Designing a minibinder against a DtxR family repressor

The binder covers a mostly helical surface near the C-terminus of an iron (metal) dependent repressor of the DtxR family, from Lachnospiraceae. Aromatic and aliphatic side chains form much of this surface, with charged ones around them. The binder has 76 residues and lays two helices against it. All structures and binding effects described here are computed, and none has been measured in a laboratory.

Target sequence: MEENFYTLKGYEIKNHSEFSHTMEDYLEMIYRIASKNQYIRVNELAQMLHVSPPSSSKMVKKIKEQGYVEFEPYGIIKLTKKGKKLGQYLLHRHDVLNKFFCYINHSKSELEMVEKIEHYINEETIYHVEEFLKKHCK

Starting binder: MDDDEKRLLKRIILRILAAIVKLIIKIKKRKKAKKKAKGSHHYYYYYYYYDDDDDDVIKSLEMLMRQAIQLLRQLQ

In silico complex, binder last:
């Protein structure tokens, strides 16, 4: 069974597109840290994303409201099961696109381009990119 | 590269090109709205200061698009 995050996010993006992309950036970073350390603090997240602590706290509250994180005392952020699933996909999307752009550009890293375009590429396309990479890359 | 692999790569490239086009259109729409607002002297300084990242993003997207189109041509 495949969950269609882009259908639900597409509806939200139609109304608040910049917010949805910002939420993905936050959740991806939360996943990078909290999956290893079980949590991240809101001020640490703000530092890593180069945003103010009040902005970080405000966005984390919105991410909590959508069921992706728990926001505990002392600024502690933990992923829910739903948050882990989406975070894992977002990190995977980022890595797959970087490998693909490196393949077509014959380069070692394309992170800047990935960050600019990744929010606009649907999950089906990511699956096809991954399928291609498995056949042509190790 | 065999014909099946070429077909898969063409499909991927076309979808990425579509995403790039949608993004460029979105950025240009935002710039057009800002240009209309620039009729005020106060708004000109504010929007000019924030617009330079949009131009850099468009240039980067156009470069990726050209590279993808070149690869697509090589697959034909």
């Amino acid at each position: 069974m495949e969950e269609n995050f882009y259908t639900l996010k597409g509806y939200e993006i139609k109304n608040h597109s910049e917010f949805s992309h910002t939420m993905e950036d936050y959740l991806e970073m939360i996943y990078r840290i909290a999956s290893k350390n079980q949590y991240i603090r809101v001020n640490e997240l703000a530092q890593m994303l180069h945003v103010s602590p009040p902005s970080s706290s405000k966005m984390v509250k919105k991410i909590k409201e959508q069921g992706y994180v728990e926001f505990e005392p002392y600024g502690i952020i933990k992923l829910t099961k739903k948050g882990k699933k989406l975070g894992q996909y977002l990190l995977h999307r980022h890595d797959v696109l970087n490998k693909f752009f490196c393949y077509i550009n014959h380069s070692k890293s394309e992170l800047e381009m990935v960050e600019k375009i990744e929010h606009y590429i649907n999950e089906e396309t990511i699956y096809h990119v991954e399928e291609f990479l498995k056949k042509h890359c190790k | 590269m065999d014909d099946d692999e070429k077909r898969l790569l063409k499909r991927i490239i076309l979808r990425i090109l579509a995403a790039i086009v949608k993004l460029i259109i979105k950025i240009k729409k935002r710039k057009k709205a800002k240009k209309k607002a620039k009729g005020s002297h106060h708004y000109y300084y504010y929007y000019y200061y924030y617009d330079d990242d949009d131009d850099d993003v468009i240039k980067s997207l156009e470069m990726l698009m050209r590279q993808a189109i070149q690869l697509l041509r090589q697959l034909q």

Each variant is made from the best design so far and compared with it. Substitutions always refer to the binder.

The first variant is L23A, which shortens a helix 1 leucine resting against target Y120. Computed binding hardly moves, so the starting design stays. Alanine still reaches Y120, suggesting that the rest of the leucine adds little in this pose.

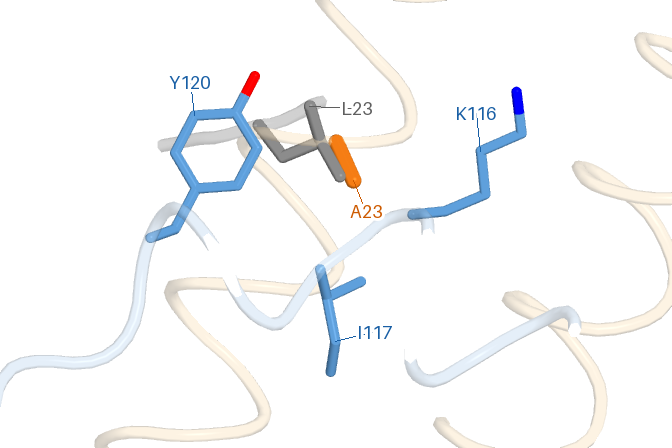
L23A near target K116, I117 and Y120, with the old side chain gray, the new one orange and target residues blue. In every panel, a dashed line is a polar contact in that particular model; only those that persist from model to model count as bonds in the text.

Next, R30E is paired with Y46G. In helix 1, R30 forms a salt bridge with target E18, while Y46 in helix 2 has no lasting target contact. The calculation favors the pair, and both are carried forward. E30 now lies near the like-charged E18, and G46 makes no steady contact, so local chemistry does not explain the gain. The binder does shift, bringing its L23 against target I117 and taking its L71 off target I104, but neither substitution can be credited alone.

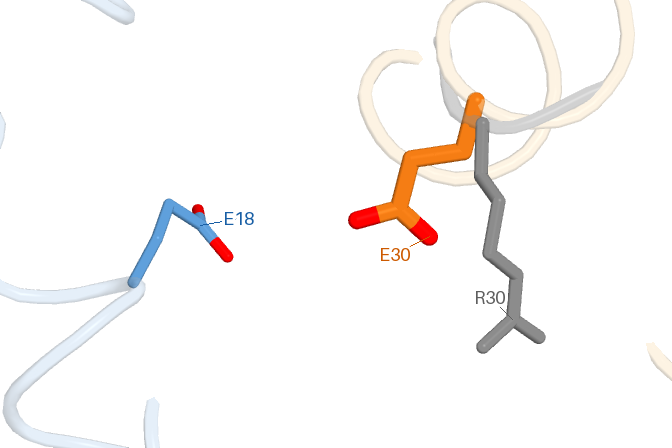
R30E beside target E18, with the old binder laid onto the new pose.

L9Y replaces a helix 1 leucine that nestles against target F100 and F132. Computed binding drops sharply, and the variant is discarded. The binder can no longer be placed with confidence. Tyrosine's larger ring and polar hydroxyl probably fit poorly between these phenylalanines.

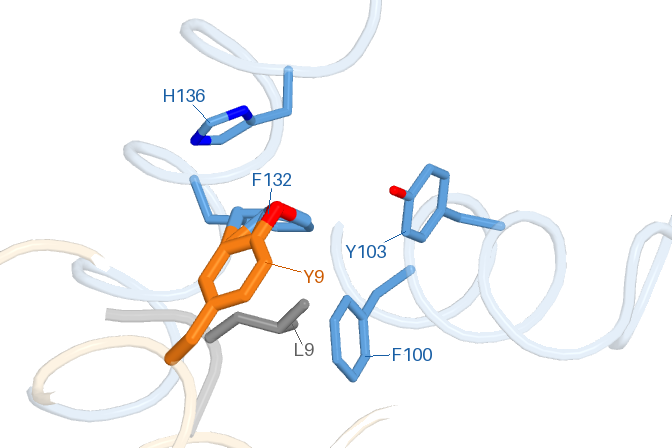
L9Y with target F100, Y103, F132 and H136.

D56R and V57L change neighbors in helix 2, where D56 has no steady partner and V57 leans on target K116. Computed binding goes up, and both substitutions are kept. L57 still meets K116, R56 has no steady contact here, and binder A19 gains target I121. Reversing the charge near target E112 may help, as may the longer leucine, but this variant cannot separate them.

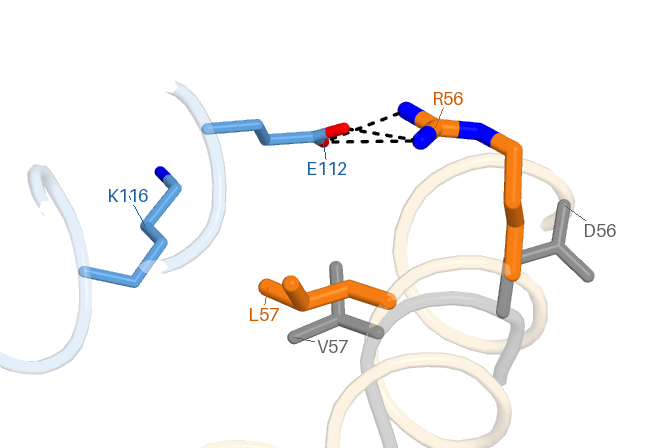
D56R and V57L near target E112 and K116.

L23A is now tried on this background, where the leucine touches target K116, I117 and Y120. The calculation favors it, and it joins the design. Alanine keeps Y120, while binder L57 gains target E112 and binder L8 loses target E131. Perhaps the leucine had become crowded in the shifted pose. A substitution that is neutral in one setting can matter in another.

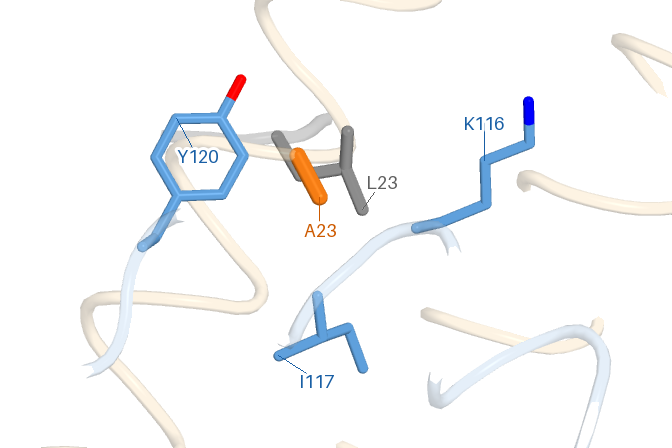
L23A with target K116, I117 and Y120.

R11Q alters a helix 1 arginine that only grazes target H128. Computed binding is essentially unchanged, and arginine stays. Glutamine finds no regular partner, so that faint contact seems dispensable.

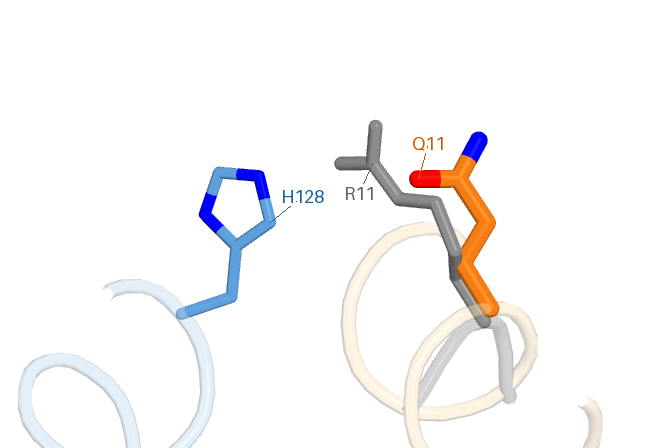
R11Q beside target H128.

I16V and A19L come together in the middle of helix 1. I16 sits against target F100, F101 and I121, and A19 against target Y120 and I121. The pair is strongly disfavored by the calculation and is dropped. No reliable binding arrangement emerges. Valine could leave a cavity, leucine could push the helix away from the target, or both could contribute.

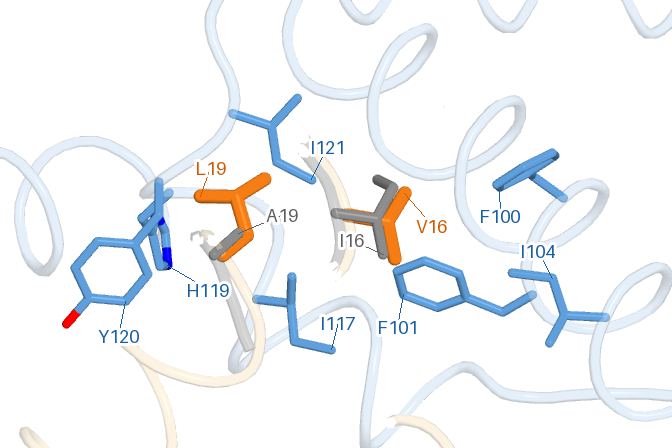
I16V and A19L laid onto the earlier pose, with target F100, F101, I104, I117, H119, Y120 and I121.

A68L enlarges a helix 2 alanine that just brushes target I104. Computed binding holds level, so alanine remains. Leucine settles against I104, but binder M1 loses target F132 and binder I16 loses target I121. The local gain may be offset by these losses.

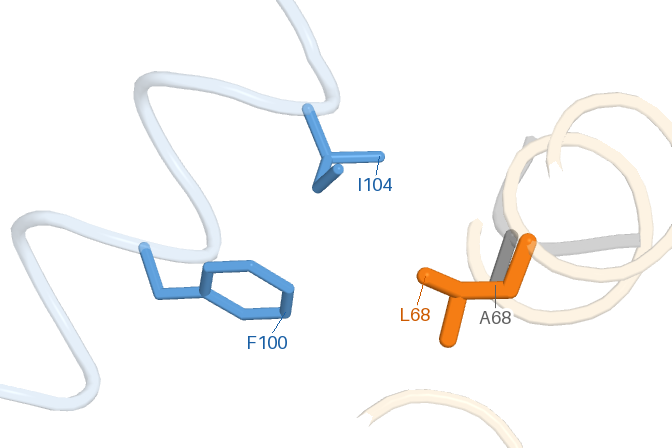
A68L near target F100 and I104.

Y47F removes the hydroxyl from a helix 2 tyrosine touching target V51, away from the main surface. The calculation shows no real preference, and tyrosine stays. Phenylalanine holds no steady contact, which suggests that this outlying interaction contributes little.

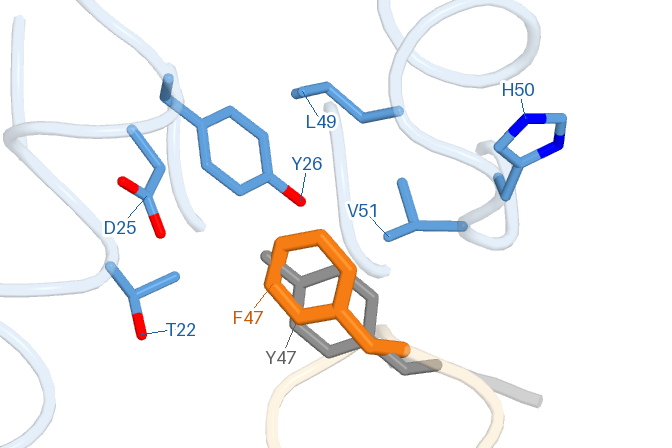
Y47F with target T22, D25, Y26, L49, H50 and V51.

L57D and S60D put acids into helix 2, where L57 lies against target E112 and K116, and S60 against target M113. Computed binding goes down, and neither is kept. Both aspartates form salt bridges with K116, but D60 also approaches the negative E112. The bridge that binder R56 has by now made with E112 disappears, as do the contacts of binder I16 with target I121 and binder L61 with target I117. The new bridges apparently do not repay the repulsion and lost packing, though the blame cannot be divided between the substitutions.

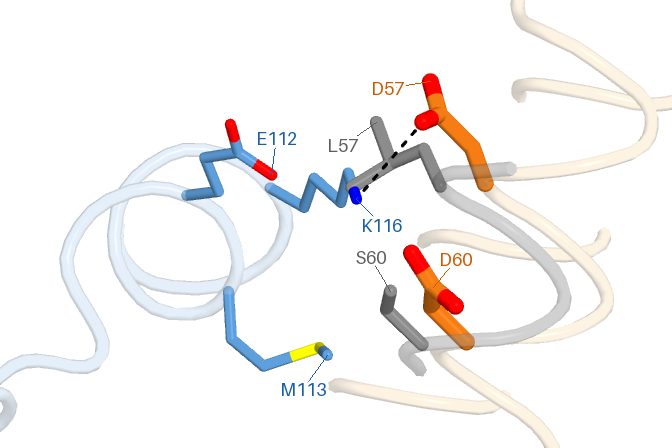
L57D and S60D with target E112, M113 and K116.

I16D exchanges the isoleucine lying against target F100, F101 and I121 for aspartate. Computed binding falls steeply, so isoleucine stays. The prediction no longer settles on a trustworthy complex. Burying a carboxylate among nonpolar side chains would strip it of water without supplying a partner, and aspartate is also a poor helix former.

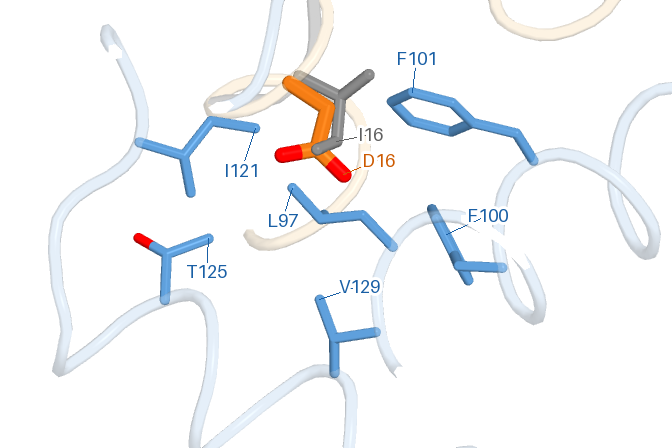
I16D laid onto the earlier pose, with target L97, F100, F101, I121, T125 and V129.

Q67N shortens a helix 2 glutamine that only skims target I104 and N105. This variant is favored by the calculation and becomes the best design so far. Asparagine hydrogen bonds to N105, and binder A68 closes onto I104, although binder L57 loses target K116. The shorter side chain likely positions its amide better and lets the helix sit closer.

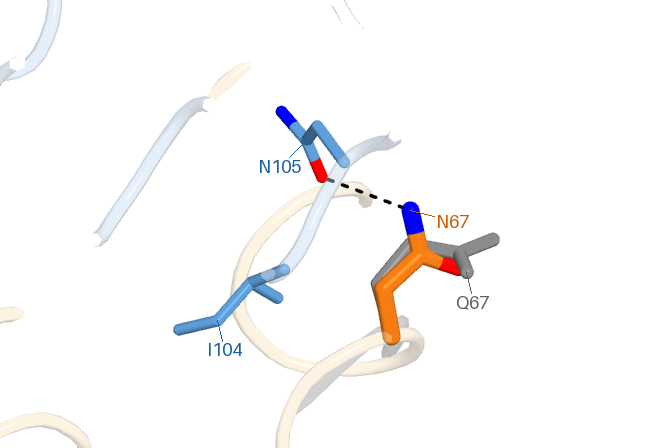
Q67N beside target I104 and N105.

E5K and S60M change one residue in each helix. E5 rests on target H136, and S60 on target M113. Computed binding stays about the same, and the pair is set aside. K5 moves to target K135, M60 keeps M113, and binder L8 and I12 gain target F132. Either both positions are tolerant or their effects cancel.

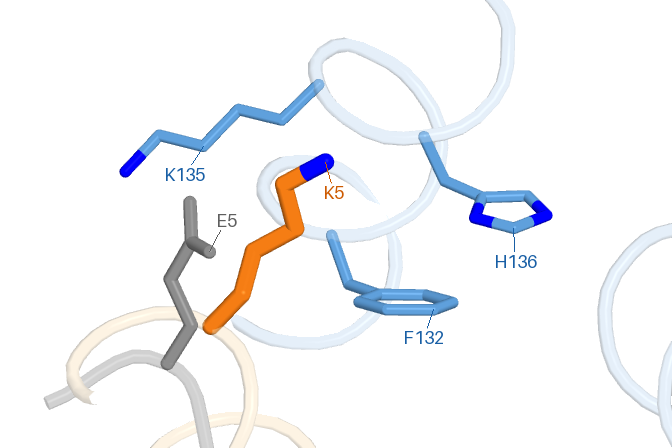
E5K with target F132, K135 and H136.

S60R changes that same serine, against target M113, by itself. The variant is neither favored nor disfavored, and serine remains. Arginine keeps M113 and forms salt bridges with target E110 and E112, while the pose shifts and binder E5 loses target H136. Charge pairs exposed to water often yield little net benefit, which may be the case here.

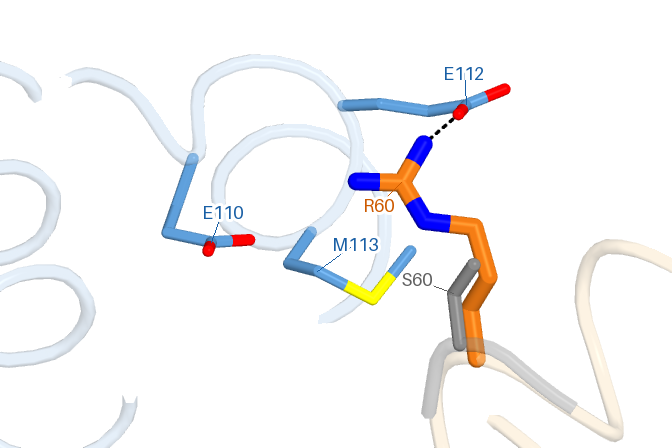
S60R with target E110, E112 and M113.

K32A removes a helix 1 lysine with no steady target contact, while L57M replaces the helix 2 leucine touching target E112. There is little change in computed binding, and neither is adopted. A32 also lacks a partner, whereas M57 spreads across target E112, M113 and K116. Its wider reach brings no evident advantage, perhaps because ordering a flexible methionine has a cost.

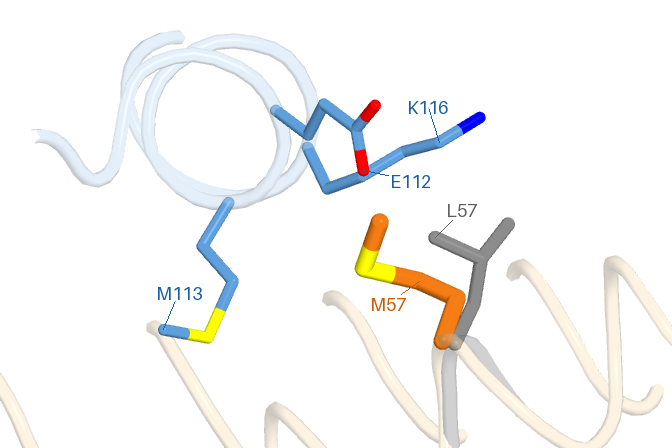
L57M with target E112, M113 and K116.

K22L replaces a helix 1 lysine lying along target Y11 and Y120. The calculation rates the two designs about equally, so lysine stays. Leucine keeps Y120 but loses Y11, and binder E5 gains a salt bridge with target K135. Lysine's hydrocarbon stem probably already supplies the packing that leucine offers.

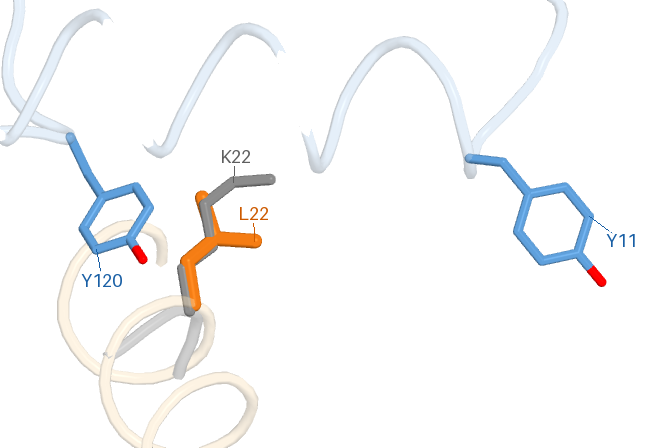
K22L near target Y11 and Y120.

L71Q makes a polar residue of a helix 2 leucine in marginal contact with target Y103. Computed binding is much as before, and leucine is retained. Glutamine lies against target I104, while binder A68 loses that contact. One contact may simply stand in for the other at this edge of the interface.

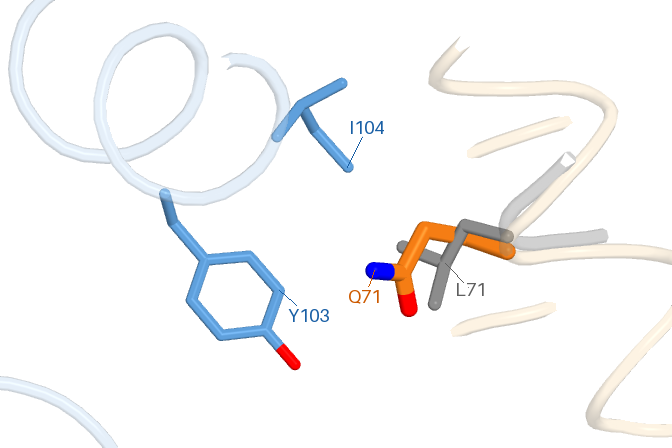
L71Q with target Y103 and I104.

A68E puts a charge in place of the helix 2 alanine now seated against target I104. It is disfavored by the calculation and is not kept. Glutamate only brushes target F101, I104 and N105, while binder I16, L61 and L64 lose target I121, I117 and I104, respectively. Since leucine was tolerated here on an earlier background, charge beside a nonpolar patch is a likelier cause than size.

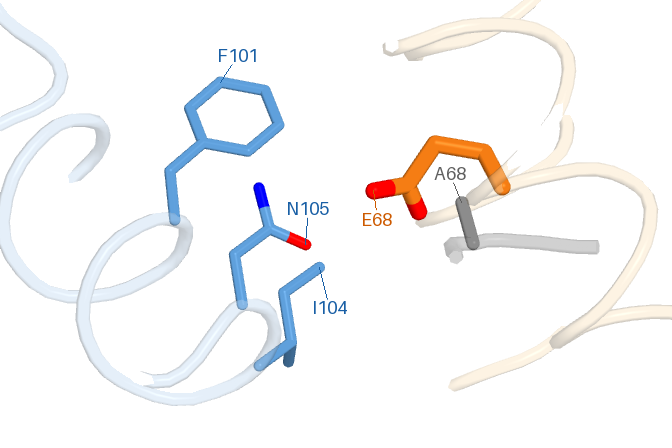
A68E with target F101, I104 and N105.

The best design overall carries L23A, R30E, Y46G, D56R, V57L and Q67N. Its computed binding is far above that of the start, and its interface is predicted with confidence.

Final binder: MDDDEKRLLKRIILRILAAIVKAIIKIKKEKKAKKKAKGSHHYYYGYYYYDDDDDRLIKSLEMLMRNAIQLLRQLQ

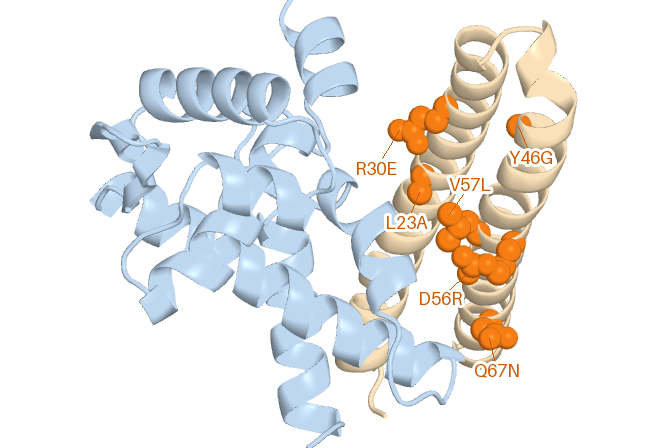
The final complex, with the target pale blue, the binder pale orange and side chains that differ from the start as orange spheres.

Against this target, the predictions favor a closely fitted nonpolar core. In helix 1, binder L9, I12 and I16 cover target F100 and its neighbors, and binder I20 meets target I117. Leucine suits position 9 and isoleucine position 16, while alanines at 19 and 23 lie against target Y120. In helix 2, binder L61 and L64 cover target F101, I104, M113 and I117, although these leucines, like I12 and I20, were never varied. Position 68 suits an uncharged, nonpolar side chain against target I104, and position 67 a short amide that hydrogen bonds to target N105. Near target E112, the favored combination is arginine at 56 with leucine at 57.

The predictions argue against tyrosine at 9, acids at 16 or 68, paired acids at 57 and 60, and shrinking 16 while enlarging 19. Peripheral positions 11, 22, 47 and 71 tolerate the changes tried, and added salt bridges at the rim do not by themselves raise computed binding.